Minibinder substitutions against a Gluconobacter ABC transporter ATP-binding protein

The target was an ABC transporter ATP-binding protein from Gluconobacter, possibly a single domain of it. The site consisted mainly of beta strands in the C-terminal half of the sequence, together with their adjoining loops.

Target sequence: MSFNMRQAMFLPQRSYVPSGTLRQALSYPATPDRYETLSCQRVLEAVNLAGYSHRLDEIADWGDVLSPGEQQRLAVARALLFRPAILFLDEATSALDEGNERRLYEALLSALPGTTFISVAHRDALCRFHDHEIVLGDGNAVFSVLEK

Starting binder: PYMSREEIREAFAEFLKYIERRLEEYGEEGIRIDIPLGLKGLIDEEGLSEEEVEEYRRELEEEAKELSRRLSRILRRIRRRRRR

In the starting model, the binder's strand paired with the target strands containing Ser119 and Ile134. Its first helix lay against target Phe88 and Ile118, and its third against Ile134 and Phe143. The binder had 84 residues, so higher numbers always belong to the target; lower-numbered target residues are identified as such. None of these binders was made or assayed, and all structures and binding effects are computed. Each step was compared with the working design, the best one up to that point.

1. Asp34Asn/Lys40Val/Glu61Pro/Ala64Ile was predicted to weaken binding. Asn34 removed a negative charge near target Glu133, but the strand lost its backbone hydrogen bonds to Ser119 and His130. Pro61 gave up a hydrogen bond to His132 and probably strained the third helix, since proline has no backbone NH. Ile64 touched Phe143 as alanine had, and Val40 made no steady contact. The starting binder remained the working design.

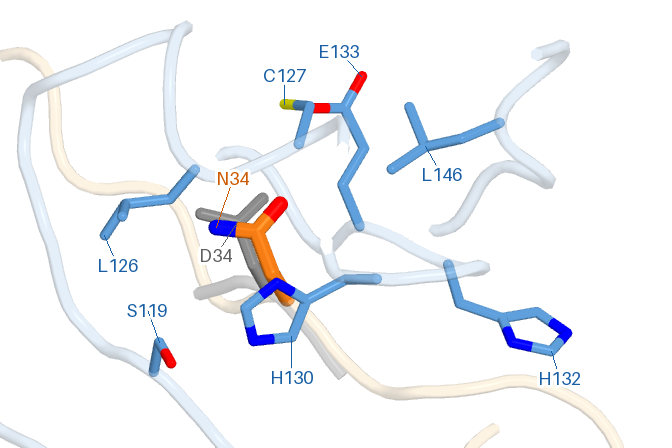
Asp34Asn near target Ser119, His130 and Glu133, with the old side chain gray, the new one orange and the target's residues blue. Each close-up shows one of several predicted models, with close polar atoms joined by dashes; a bond that most other predictions lack is treated as absent in the text.

2. Pro36Lys/Gly38Pro/Ser72Met/Leu75Arg: a far better binder, as modelled. Lys36 supplied the backbone NH that proline lacked, paired with target Phe117, reached Leu109 and formed a salt bridge with Asp131. Pro38 traded a backbone hydrogen bond to Asp131 for packing against Gly114 and Thr116. On the third helix, Met72 lay against Asn140 and Ala141, while Arg75 only grazed the surface that leucine had covered. Extended strand pairing was a plausible source of the gain, though no substitution was tried alone. All four entered the working design.

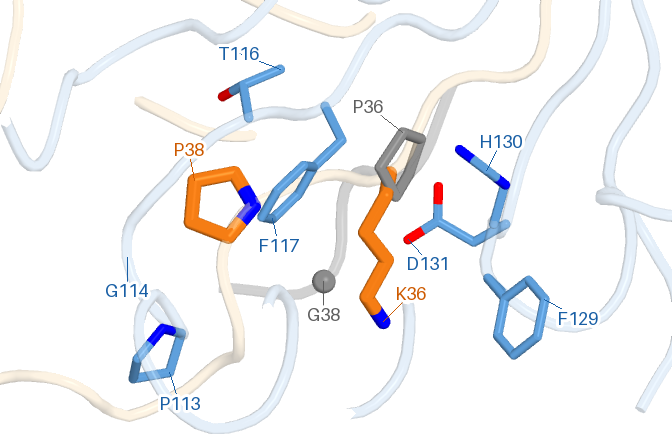
Pro36Lys/Gly38Pro beside target Gly114, Thr116, Phe117 and Asp131.

3. Ile31Ala/Leu42Ile/Ser68Glu probably impaired binding, according to the model. Ala31, near the start of the binder's strand, still paired with target Leu136 but no longer reached His122. Glu68 moved its hydrogen bond from the backbone of Ala141 to that of Phe143, and Ile42 kept the contact with Pro113. The smaller side chain at 31 may have left the strand less well seated. The set was dropped.

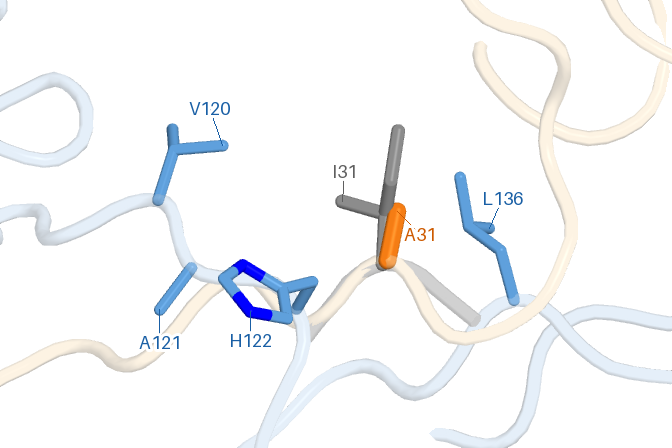
Ile31Ala among target Val120, Ala121, His122 and Leu136.

4. Glu10Arg/Ile31Val/Ile35Val/Leu67Glu was predicted to weaken binding greatly. Both valines preserved the strand's backbone pairing, but Val31 exchanged target His122 for Val120, and Val35 lost packing against His132 and Ile134. Glu67 lost the third helix's leucine contact with Ile134, while position 10 stayed off the interface. A charge beside this hydrophobic patch was a likely liability, perhaps compounded by the shorter strand residues. None was kept.

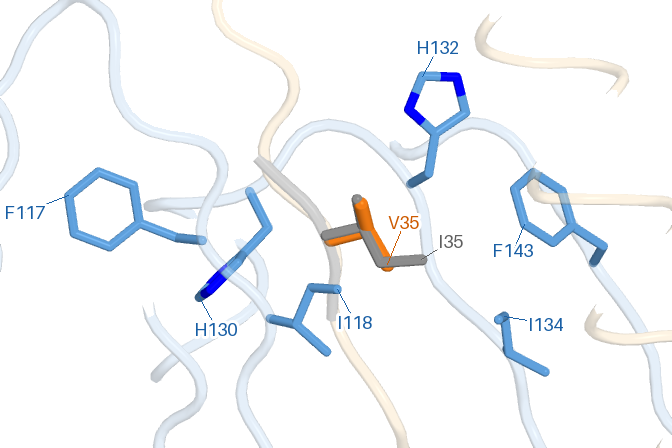
Ile35Val near target Ile118, His132 and Ile134.

5. Glu7Phe/Glu29Tyr/Lys36Ile/Met72Phe: a worse binder by prediction. Ile36 retained the pairing with target Phe117 and added contact with Phe129, but could not form the Asp131 salt bridge. Phe7 reached target Met5, Gln7 and Ala8, Phe72 extended to Gly139, and Tyr29 found no steady partner. The added nonpolar contacts apparently did not make up for the lost charge pair and for lost packing on Pro113. The working design stood.

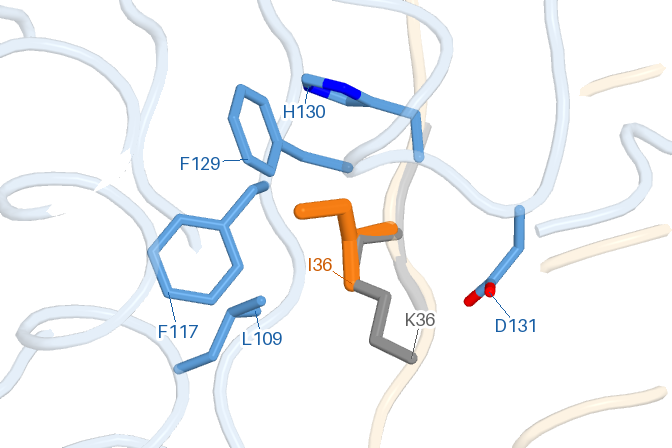
Lys36Ile beside target Leu109, Phe117, Phe129 and Asp131.

6. Glu28Arg/Leu71Thr/Arg75Ser/Arg79Ala was probably a wash in the model. Ala79 gave up a salt bridge with target Asp138, while Ser75 gained hydrogen bonds to the backbones of Gly139 and Asn140. Thr71 still touched Leu136, and Arg28 merely brushed Asp138. Either the gains and losses cancelled or this end of the third helix was forgiving. Nothing was carried forward.

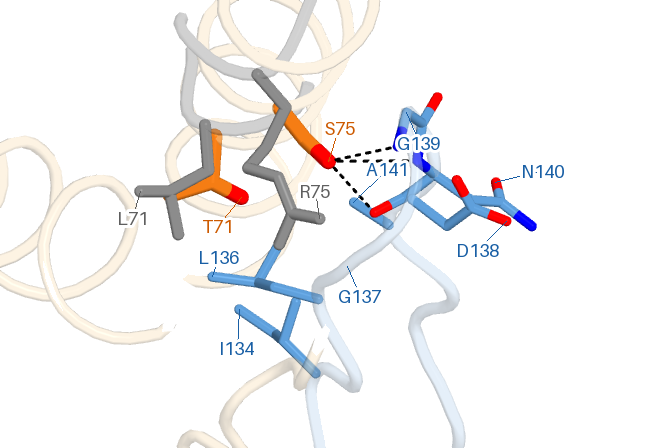
Arg75Ser/Leu71Thr near target Leu136, Gly139 and Asn140.

7. Glu7Asp/Glu14Trp/Ile31Thr/Lys36Val was computed to weaken binding. Like isoleucine before it, Val36 kept the backbone pairing and the packing but lost the salt bridge to target Asp131. Thr31 replaced packing against His122 with a hydrogen bond. On the first helix, Trp14 gained contacts with target Met5 and Phe10, and Asp7 skimmed target Phe3. The repeated decline suggested that lysine offered more than a backbone NH, although Thr31 could also have contributed. The set was discarded.

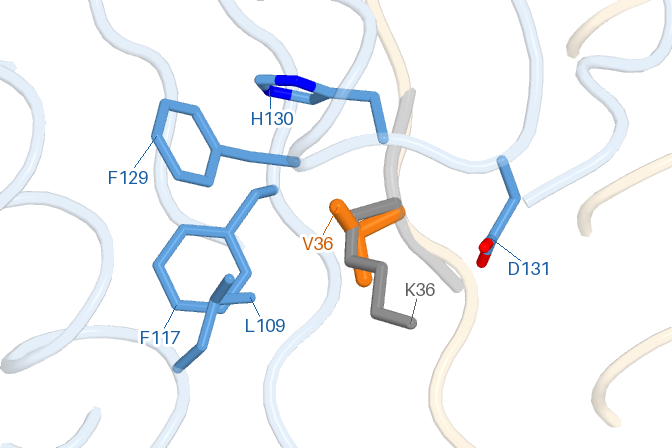
Lys36Val beside target Phe117, His130 and Asp131.

8. Glu7Ala/Arg22Val/Ile35Pro: a far worse binder in the prediction. The variant could not be placed on the target with confidence, so only the old contacts offered clues. Ile35 had paired with the backbones of target Asp131 and His132, an arrangement that proline would be expected to disrupt. Val22 could not maintain arginine's salt bridges to Asp90 and Glu91, whereas Glu7 had made no steady contact. The working design was unchanged.

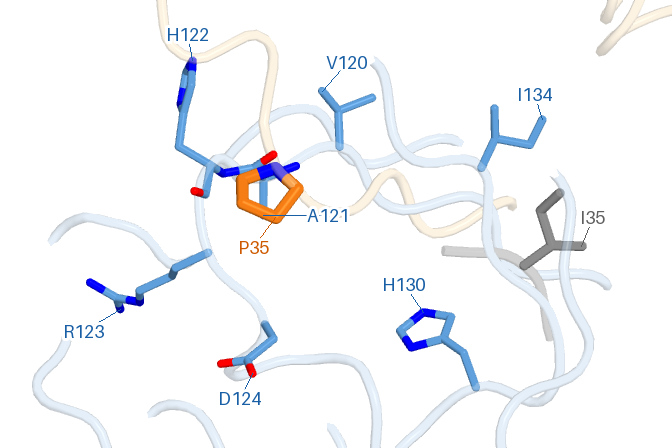
Ile35Pro, with the variant laid onto the earlier design's pose, shown with target Val120, His130 and Ile134.

9. Ile33Val/Asp34Leu/Arg75Ile probably improved binding, according to the model. Leu34 kept the backbone pairing with target Ser119, removed the like charge beside Glu133 and extended its packing to Leu126 and Cys127. Val33 added side-chain contact with Ile134, and Ile75 settled against Leu136 and Gly139, which arginine had only grazed. Nonpolar side chains seemed to suit these partly hydrophobic surfaces, though their separate shares were unknown. All three joined the working design.

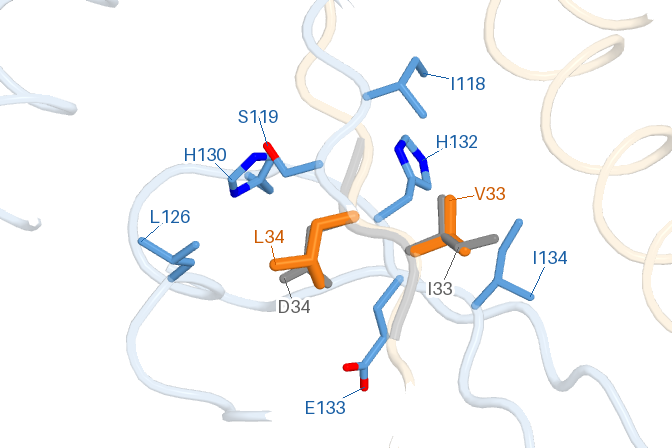
Asp34Leu/Ile33Val against target Ser119, Leu126, Glu133 and Ile134.

10. Pro1Ser/Lys40Glu/Ser68Ala had essentially no predicted effect on binding. Ala68 lost the hydrogen bond to target Ala141 but still packed against Ile134 and Phe143, suggesting that the bond was dispensable. Ser1 loosened the N-terminal contact with target Pro84 and Ala85, and the charge reversal at 40 lay off the interface. These were not adopted.

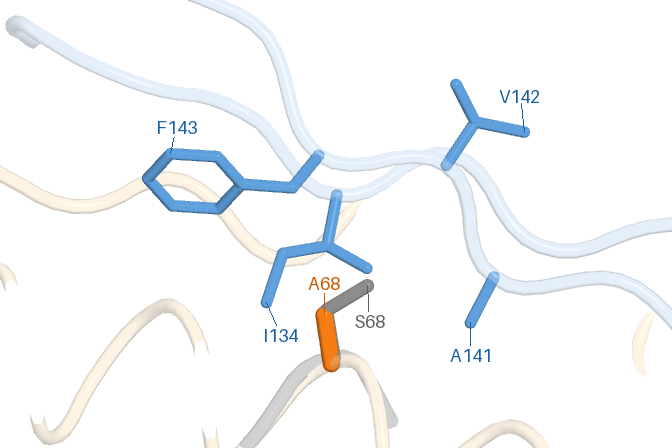
Ser68Ala near target Ile134, Ala141 and Phe143.

11. Arg32Ser/Val33Leu/Ile35Lys: a far worse binder, as computed. All three strand positions lost their backbone pairing, previously made with target Ala121, Ile134, Asp131 and His132. Ser32 also lost the Glu133 salt bridge, and Leu33 only brushed Val120. Lys35 put a charge where isoleucine had nestled against Ile118 and Ile134, which may have helped dislodge the strand. The working design was retained.

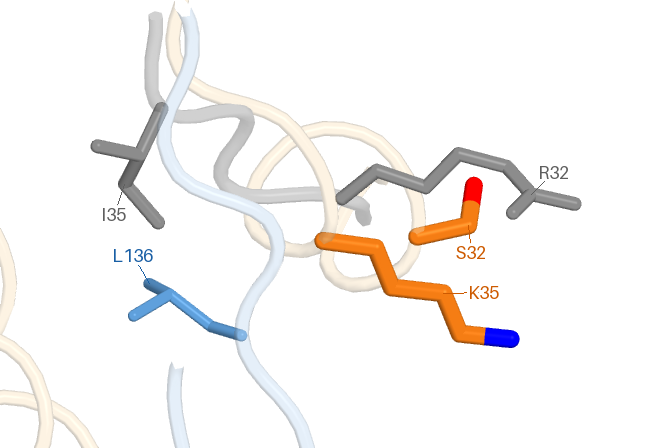
Arg32Ser/Ile35Lys, with the old binder laid onto the new pose and target Leu136 drawn.

12. Glu7Ala/Glu29Gln/Arg32Lys came out of the modelling as a probable wash. Lys32 preserved the pairing with target Ala121 and formed salt bridges with both Asp124 and Glu133, so either basic residue appeared to serve. Gln29 removed a like charge near Asp138 and hydrogen-bonded to it. Ala7 lost a salt bridge to target Arg6 with no evident cost, making it an unlikely cause of the decline in step 8. The set was not kept.

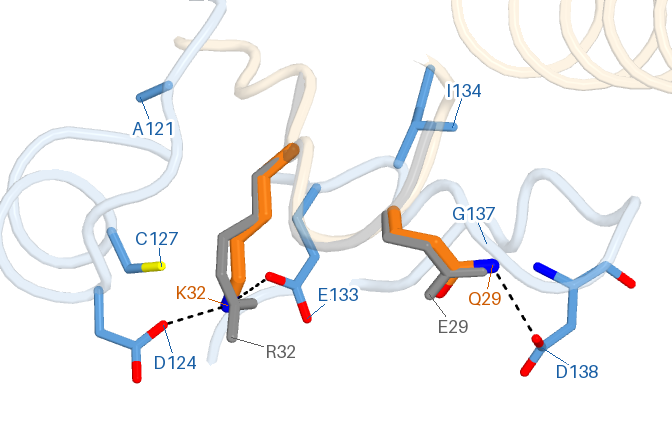
Arg32Lys/Glu29Gln near target Asp124, Glu133 and Asp138.

13. Glu28Gln/Glu29Ala/Leu67Tyr/Arg76Tyr was expected to weaken binding. The binder loop at 28 and 29 lost its hydrogen bonds to the backbones of target Asp138 and Gly139. Tyr76 lost hydrogen bonds to Gly139 and Asn140, and Tyr67 scarcely met Ile134, against which leucine had packed. The binder thus seemed to release this target loop from two sides while fitting the hydrophobic patch less well. None was carried forward.

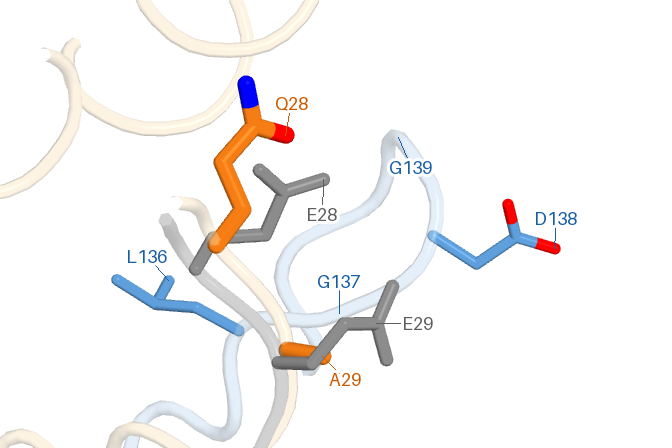
Glu28Gln/Glu29Ala beside the target loop from Leu136 to Gly139.

14. Ala11Gln/Phe12Leu/Ala64Gln: no real change in predicted binding. On the first helix, Gln11 shifted from target Phe88 to Ile86, and Leu12 lost Phe88 and most of its contact with Ile118. Gln64 kept Phe143 and gained a hydrogen bond to His132, while binder Glu61 lost its own. The contacts did not clearly explain why the reduced packing cost so little. The working design stayed as it was.

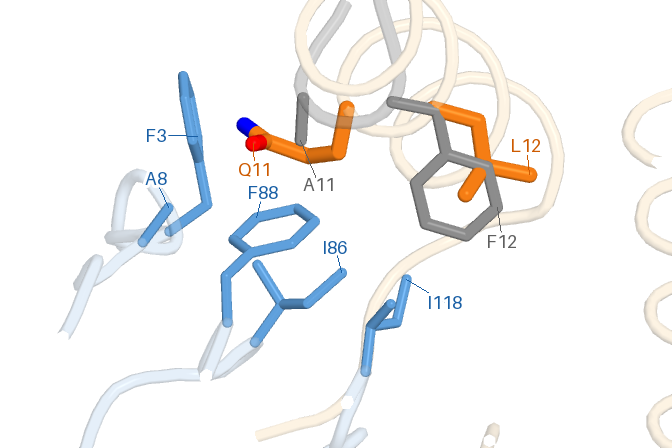
Ala11Gln/Phe12Leu near target Ile86, Phe88 and Ile118.

15. Gly30Asn/Val33Gln/Lys36Tyr/Ile75His probably caused a large impairment, as modelled. Gln33 lost the pairing with target Ile134, and Tyr36 lost both the Phe117 pairing and the Asp131 salt bridge. His75 only skirted Leu136 and Gly139, and Asn30, like glycine, made little contact. Larger side chains at two paired positions may have kept the strand from seating. All four were dropped.

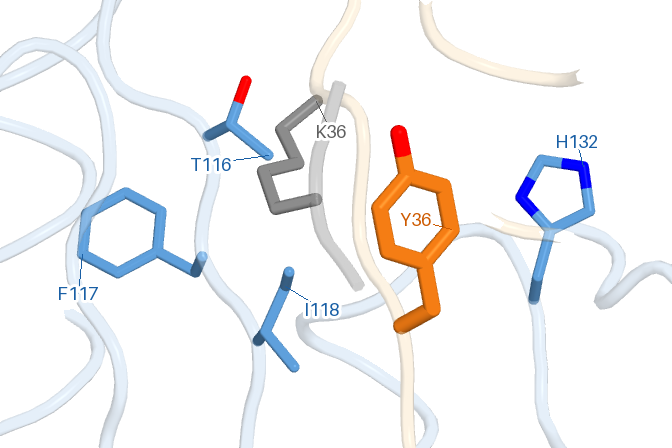
Lys36Tyr, with the old binder laid onto the new pose, near target Thr116, Phe117 and Ile118.

16. Glu14Gln/Leu34Val/Ile35Ser was predicted to weaken binding. Backbone pairing survived, but Val34 no longer reached target Leu126 or Cys127. Ser35 gained a hydrogen bond to His132 while losing its packing against that residue, Ile118 and Ile134. Gln14 lost contact with target Phe3. Pairing alone appeared insufficient without side chains that filled the neighbouring space, and the set was not adopted.

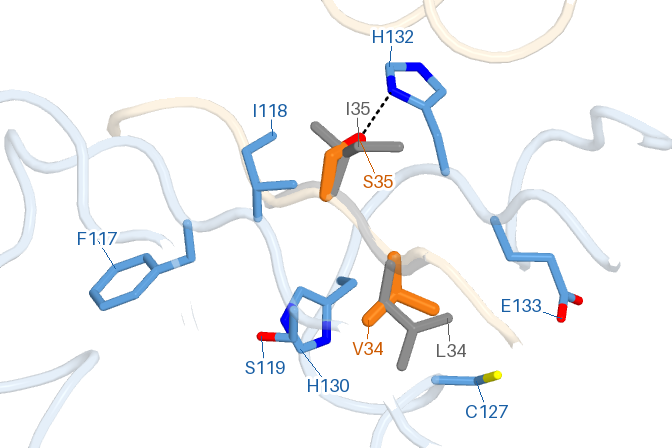
Leu34Val/Ile35Ser among target Ile118, Ser119, Cys127 and His132.

The best design was the one from step 9. It differed from the start by Ile33Val/Asp34Leu/Pro36Lys/Gly38Pro/Ser72Met/Leu75Ile, and was predicted to bind far better, with a confidently modelled interface.

Final binder: PYMSREEIREAFAEFLKYIERRLEEYGEEGIRVLIKLPLKGLIDEEGLSEEEVEEYRRELEEEAKELSRRLMRIIRRIRRRRRR

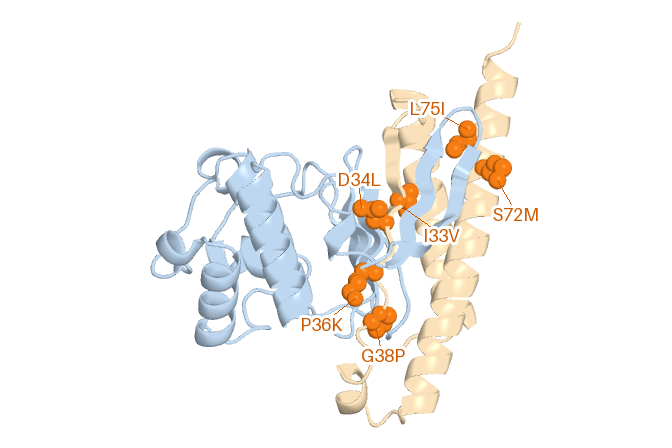
The whole final complex, with the target pale blue, the binder pale orange and the side chains that differ from the start as orange spheres.

The predictions favored, above all, an intact binder strand from 31 to 36, paired with target Phe117 to Ala121 on one side and Asp131 to Leu136 on the other. Substitutions always came in groups, so individual preferences remained inferences. The favored strand had isoleucine at 31 against Leu136, arginine or lysine at 32 near Glu133, valine at 33 against Ile134, and leucine at 34 reaching Leu126 and Cys127. It continued with isoleucine at 35 against Ile118 and Ile134, and lysine at 36 for both backbone pairing and the Asp131 salt bridge. Every set that replaced Ile31, Ile35 or Lys36 was predicted to bind worse.

Outside the strand, the models favored leucine at 67 against Ile134, and the best design placed proline at 38 against Thr116 and isoleucine at 75 against Leu136. Binder positions 1, 7, 11, 12, 40 and 64 appeared more tolerant. The predictions argued against proline within the paired strand, smaller or charged residues at 35, charged or bulky residues at 67, and trading the lysine at 36 for extra hydrophobic contact.